The target is a T9SS type A sorting domain-containing protein from Bacteroidota, with the sequence: MANSNLLISGSKPKNTVPELYTRTINIDNSVQVYPNPVTNNKFIVQFNQLEQGNYTIQLIDVAGRPVLQKQVNVSGDNQTQDINVNALSARGVYLVKVTDHNKKSVFSTKIVVQ

The starting nanobody, numbered sequentially and not by an antibody scheme, is: QVQLQESGGGLVQAGGSLRLSCAASGNISGILYAGWYRQAPGKERELVAGIFSDGSTVYADSVKGRFTISRDNAKNTVYLQMNSLKPEDTAVYYCAVFPDVDKYPPDDFHYWGQGTQVTVSS

All structures and outcomes described here are computed predictions, and none rests on a binding measurement.

The first round makes D100L in CDR3 of the nanobody, and the variant scores below the starting design, which remains the parent, the best design so far. The change trades a negative charge for a branched hydrocarbon. The model cannot place either sequence reliably on the target, so no contact explains the result.

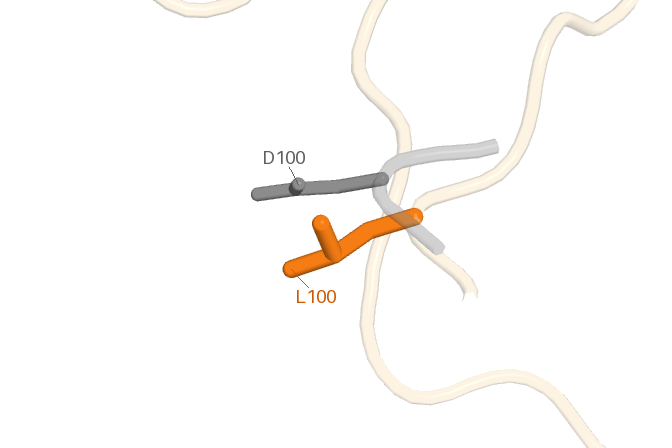
D100L, with the old binder laid onto the new pose, the old side chain gray and the new one orange; target residues, blue in close-ups, are too distant to be drawn here. The close-ups each come from a single predicted structure, whose polar contacts are dashed; some don't hold up in repeat predictions, and the text doesn't count them.

Round 2 combines Y33K+D100G and is expected to hurt. An aromatic ring in CDR1 gives way to a flexible cation, while CDR3 loses a side chain and gains backbone freedom. The binding mode remains uncertain, and the two effects cannot be separated.

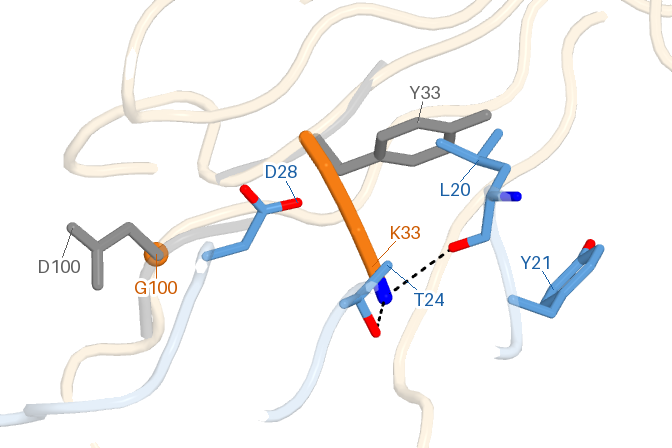
Y33K+D100G near target residues L20, Y21, T24 and D28, with the old binder laid onto the new pose.

In round 3, D54Q in CDR2 also scores below the parent. A longer, neutral amide replaces the carboxylate, but without a dependable complex the loss cannot be traced to an interaction.

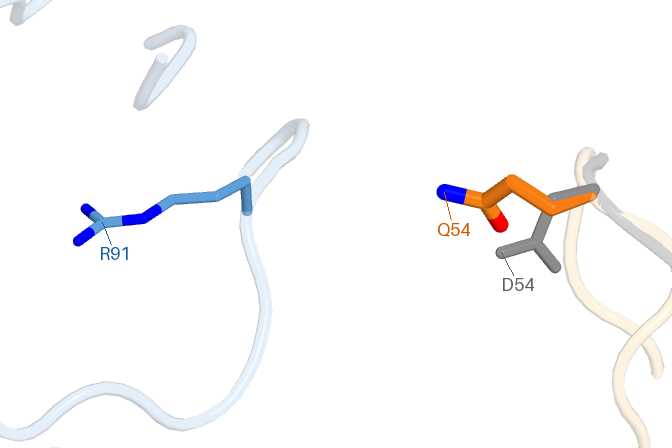
D54Q beside target R91, with the old binder superposed on the new pose.

Round 4 introduces F98I+K103R in CDR3, making the nanobody less likely to bind, by the model. The first change keeps hydrophobicity but removes a ring, and the second keeps a positive charge in a different shape. Again there are no trustworthy contacts to interpret.

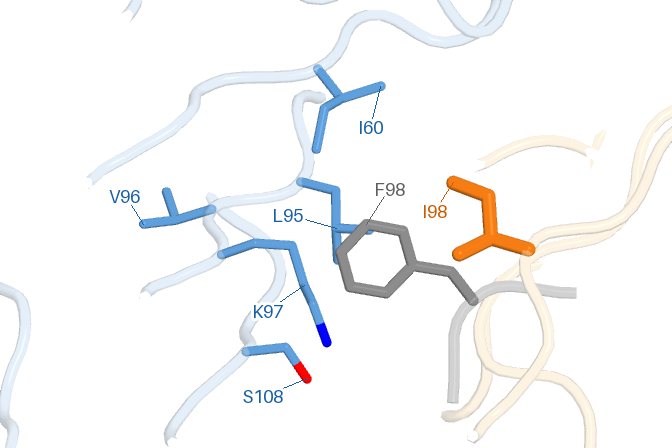
F98I among target residues I60, L95, V96, K97 and S108.

S53H, in round 5, is predicted to be damaging. It puts an imidazole in place of a small hydroxyl side chain in CDR2, and the nanobody still finds no well-defined position on the target.

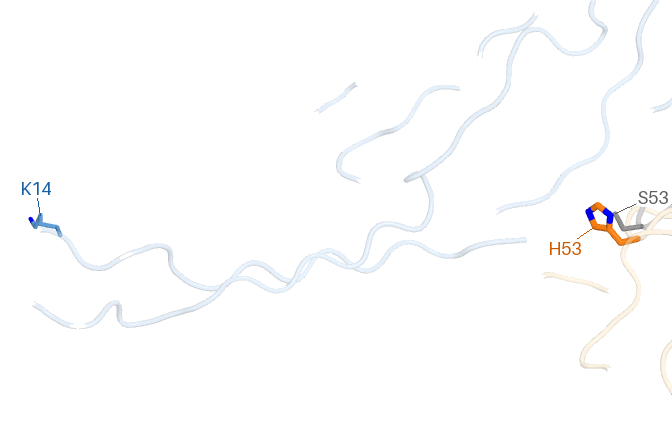
S53H and target residue K14.

Round 6 tests L32F in CDR1, which is expected to hurt. Enlarging this hydrophobic side chain leaves the docking unresolved and the cause of the decline unknown. The starting design remains the parent.

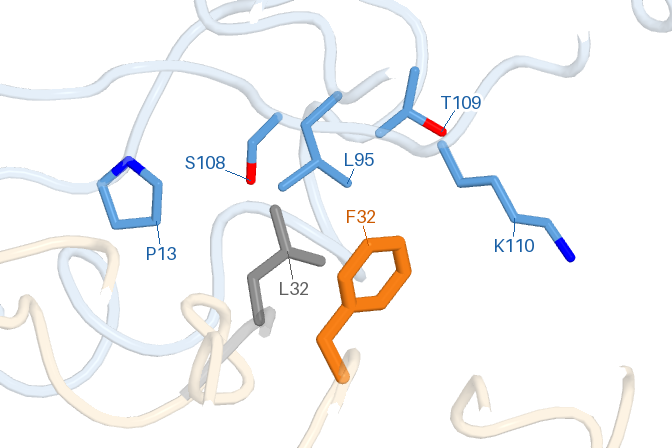
L32F with target residues P13, L95, S108, T109 and K110.

In round 7, H110F in CDR3 scores far above the parent and is carried forward. The model now settles on a complex, in which binder F110 rests against target G64 and L95. Glycine leaves its backbone accessible to a flat ring, and leucine offers a nonpolar surface, so phenylalanine probably suits this patch better than the more polar histidine. Because the earlier placement is uncertain, what the histidine did there cannot be said.

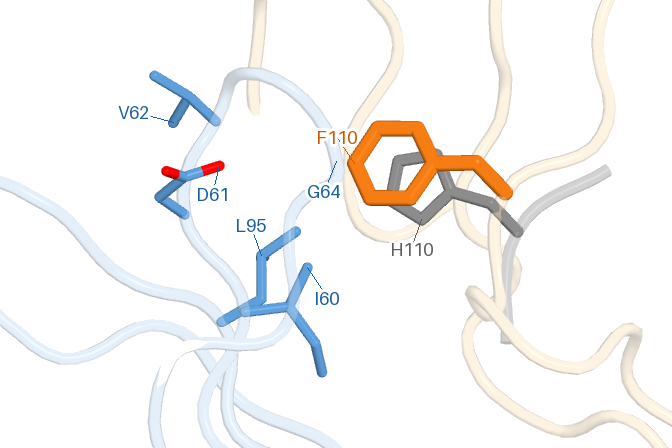
H110F with target residues I60, D61, V62, G64 and L95.

Round 8 applies D54E+F110L to this new parent and is predicted to be severely damaging. In the parent, binder D54 forms a salt bridge with target K110, and binder F110 covers target G64 and L95; the variant has no reliable binding mode. Both changes look conservative, yet glutamate carries its charge one methylene farther out and leucine lacks a flat aromatic face. Either could spoil the fit, and the pair does not reveal which.

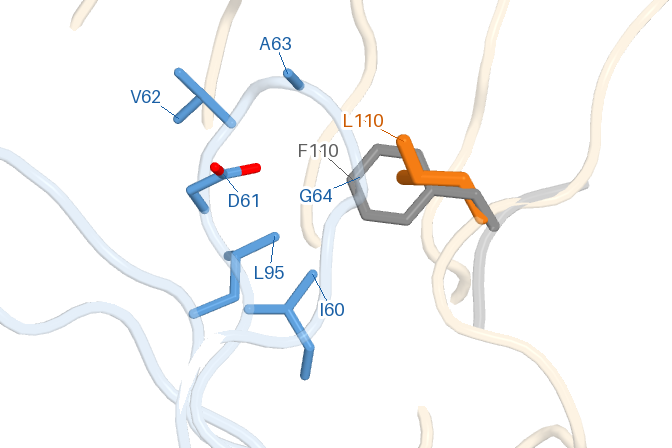
F110L laid onto the parent's pose, with target residues I60 to G64 and L95.

Y33L, in round 9, scores far below the parent. Binder Y33 in CDR1 lies against target V62 and L95 and hydrogen-bonds to the backbone of V62. With leucine, the model no longer places the nanobody with confidence. Hydrophobicity alone appears insufficient here, although the change removes ring and hydroxyl together and cannot distinguish their roles.

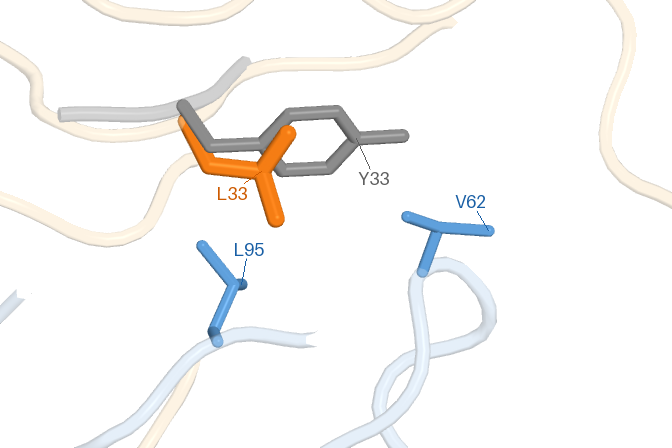
Y33L laid onto the parent's pose, beside target V62 and L95.

Round 10 reverses a charge in CDR3 with K103D, which is expected to help. Binder K103 only grazes target K104, whereas D103 packs against that lysine and forms a salt bridge with it. The likely explanation is that an attractive pair replaces two neighbouring positive charges. The parent now carries K103D+H110F.

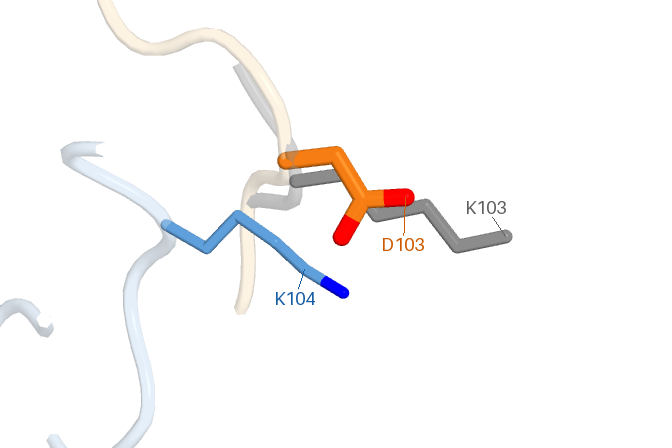
K103D next to target K104.

Round 11 repeats Y33L on the updated parent, and the variant is much less likely to bind, by the model. The tyrosine again contacts target V62 and L95, with its hydrogen bond to the V62 backbone, and its replacement again leaves the complex undefined. The added salt bridge in CDR3 evidently does not compensate.

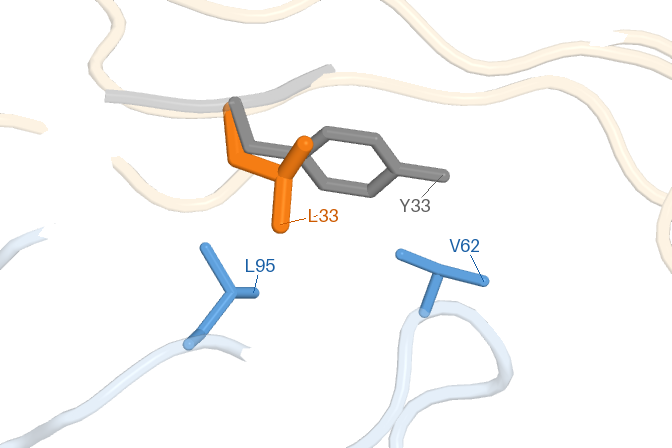
Y33L superposed on the updated parent's pose, with target V62 and L95.

In round 12, F98W is expected to hurt considerably. Binder F98 in CDR3 nestles among target I60, L95, K97 and S108, all on strands, while the tryptophan variant cannot be docked reliably. Since aromatic character is retained, the result suggests that the space accommodates a single ring better than the larger indole.

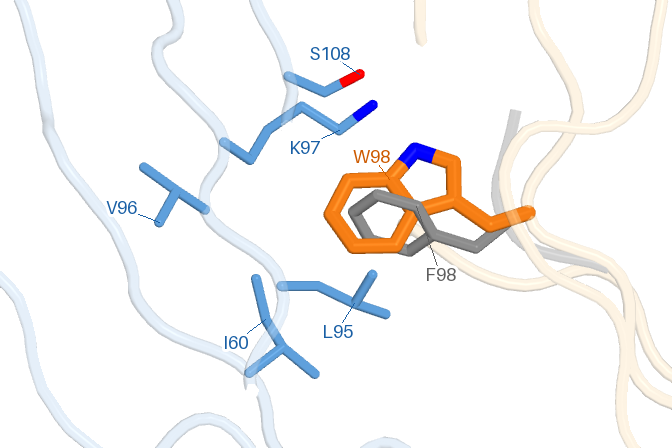
F98W laid onto the parent's pose, among target I60, L95, V96, K97 and S108.

Round 13 tries F98E, which also scores far below the parent. A glutamate might in principle pair with target K97, but no stable placement emerges. The ring's packing against target I60 and L95 is probably hard to replace, and burying a carboxylate beside those hydrocarbons would cost it much of its hydration.

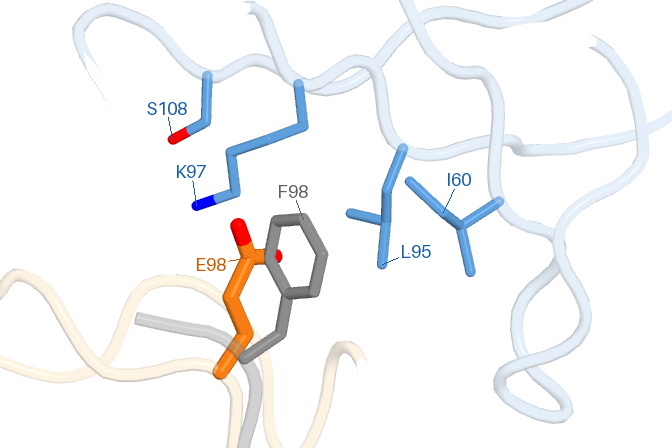
F98E in the parent's pose, with target I60, L95, K97 and S108.

Y33L+F98D, in round 14, is predicted to be highly damaging. It removes two binder rings that share target L95, along with the tyrosine's bond to the target V62 backbone, and the binding mode becomes uncertain. Y33L alone already produces a large loss, so this round says little about aspartate itself.

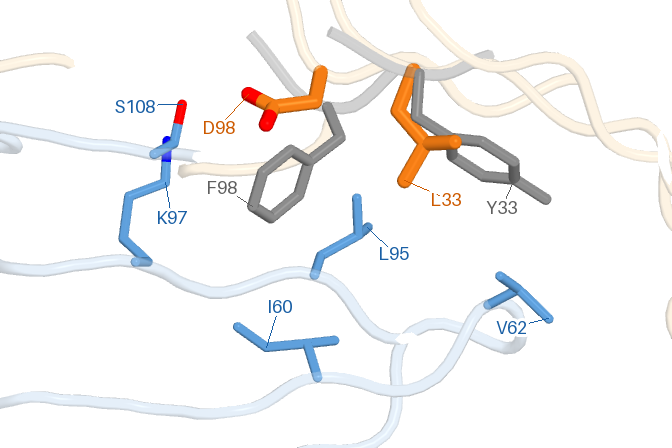
Y33L+F98D laid onto the parent's pose, with target I60, V62, L95, K97 and S108.

Round 15 makes D102V in CDR3 and scores below the parent. Binder D102 shares a main-chain hydrogen bond with target S105; the variant still docks, but V102 only brushes that serine. Valine has the same backbone groups, so the effect is presumably indirect, perhaps through a shift in loop conformation around the branched side chain.

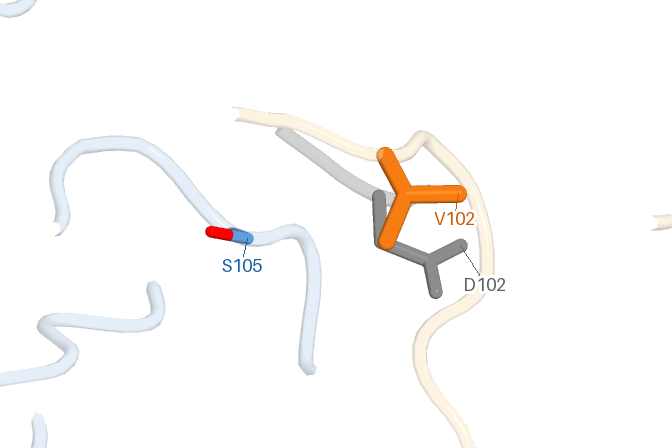
D102V beside target S105.

With F52Q in round 16, the nanobody is far less likely to bind, by the model. Binder F52 in CDR2 sits against target V93, L95 and K110, and the glutamine variant has no convincing placement. Two aliphatic side chains and the hydrocarbon stem of a lysine plausibly suit a phenyl ring much better than a polar amide.

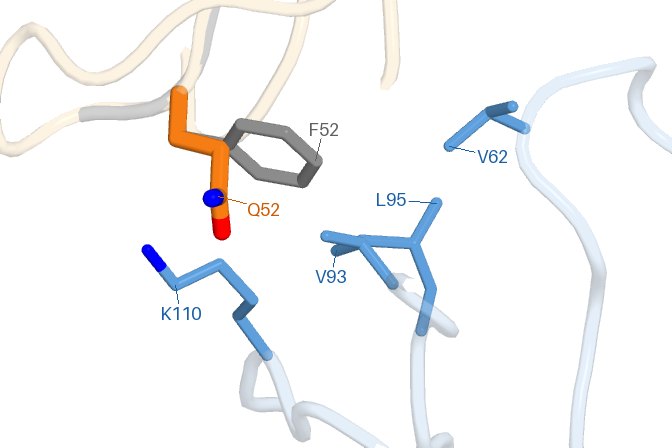
F52Q superposed on the parent's pose, with target V62, V93, L95 and K110.

Round 17 pairs D100L+V101T in CDR3, a combination that is predicted to be advantageous and joins the parent. The backbone of binder D100 hydrogen-bonds to target K97 and S108. L100 gives up the bond to K97, keeps the one to S108 and adds a main-chain pairing with that serine. Binder V101 makes only marginal contact with target S105, whereas T101 packs against target V106. Elsewhere, binder P105 gains contact with target S105, and binder F110 with target V62.

These shifts suggest that the loop seats more closely along the target strand. Neither change can take the credit alone. D100L by itself scored below the starting design, so the difference may come from T101, from the changes inherited since then, or from their combination.

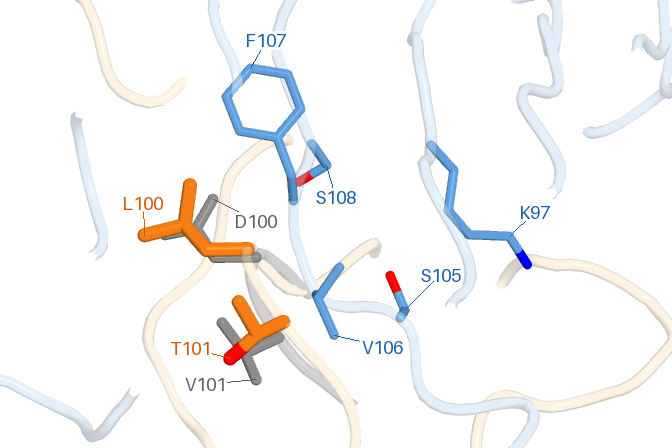
D100L+V101T with target residues K97, S105, V106, F107 and S108.

In round 18, D54A+D102S scores far below the parent and is discarded. In the parent, binder D54 pairs with the charge of target K110, and binder D102 bonds through its backbone to target S105; the variant cannot be placed reliably. Alanine cannot form the salt bridge, and serine may alter the loop, but their separate contributions are unknown.

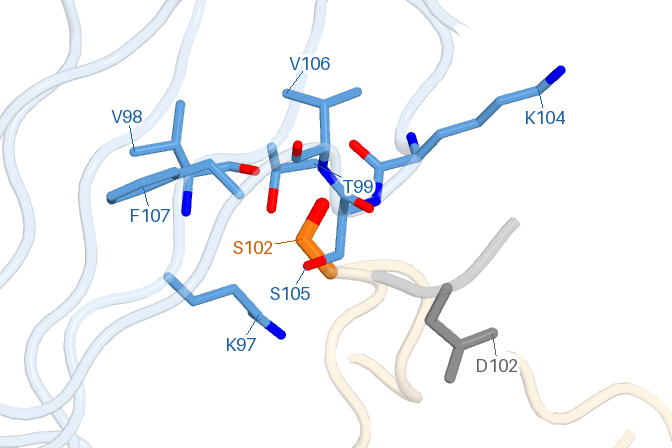
D102S laid onto the parent's pose, with target residues K97 to T99 and K104 to F107.

The best design overall is that of round 17, which carries D100L+V101T+K103D+H110F, scores far above the start and has a confidently predicted interface. Its sequence is: QVQLQESGGGLVQAGGSLRLSCAASGNISGILYAGWYRQAPGKERELVAGIFSDGSTVYADSVKGRFTISRDNAKNTVYLQMNSLKPEDTAVYYCAVFPLTDDYPPDDFFYWGQGTQVTVSS

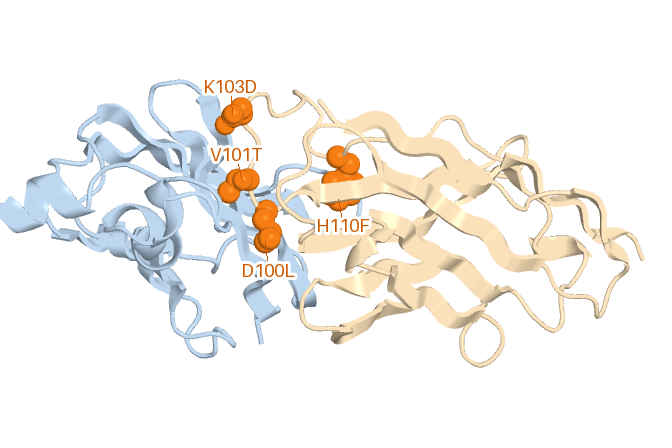
The whole final complex, with the target pale blue, the binder pale orange and the side chains that differ from the start as orange spheres.

The predictions favor, above all, a binder that covers the target's hydrophobic patch of I60, V62, V93 and L95 with aromatic rings. Binder Y33, F52, F98 and F110 converge on target L95, together with binder L32. Phenylalanine at binder position 110 is the one change shown to establish a defined complex, and single replacements support keeping tyrosine at 33 and phenylalanine at 52 and 98. Binder F109 extends the packing to target Q58, I60, P66 and K97, and framework residues Y37 and L47 meet target V62, although none of these three is varied. In the final complex, binder Y37 supplies the hydrogen bond to the V62 backbone, while Y33 contributes packing.

Around this core, the model favors acidic side chains near the target's lysines and a CDR3 that follows the strand from target K104 to S108. Binder D54 forms a salt bridge with target K110, supported by a hydrogen bond from binder S56. Aspartate is preferred to lysine at binder position 103, although its salt bridge to target K104 is reduced to packing in the final complex. Along the strand, binder P99, L100 and D102 make backbone hydrogen bonds, with L100 and T101 favored as a pair. The predictions argue against shrinking or enlarging the core rings, replacing them with polar or charged groups, or substituting D102 on the assumption that a backbone contact leaves its side chain free to vary.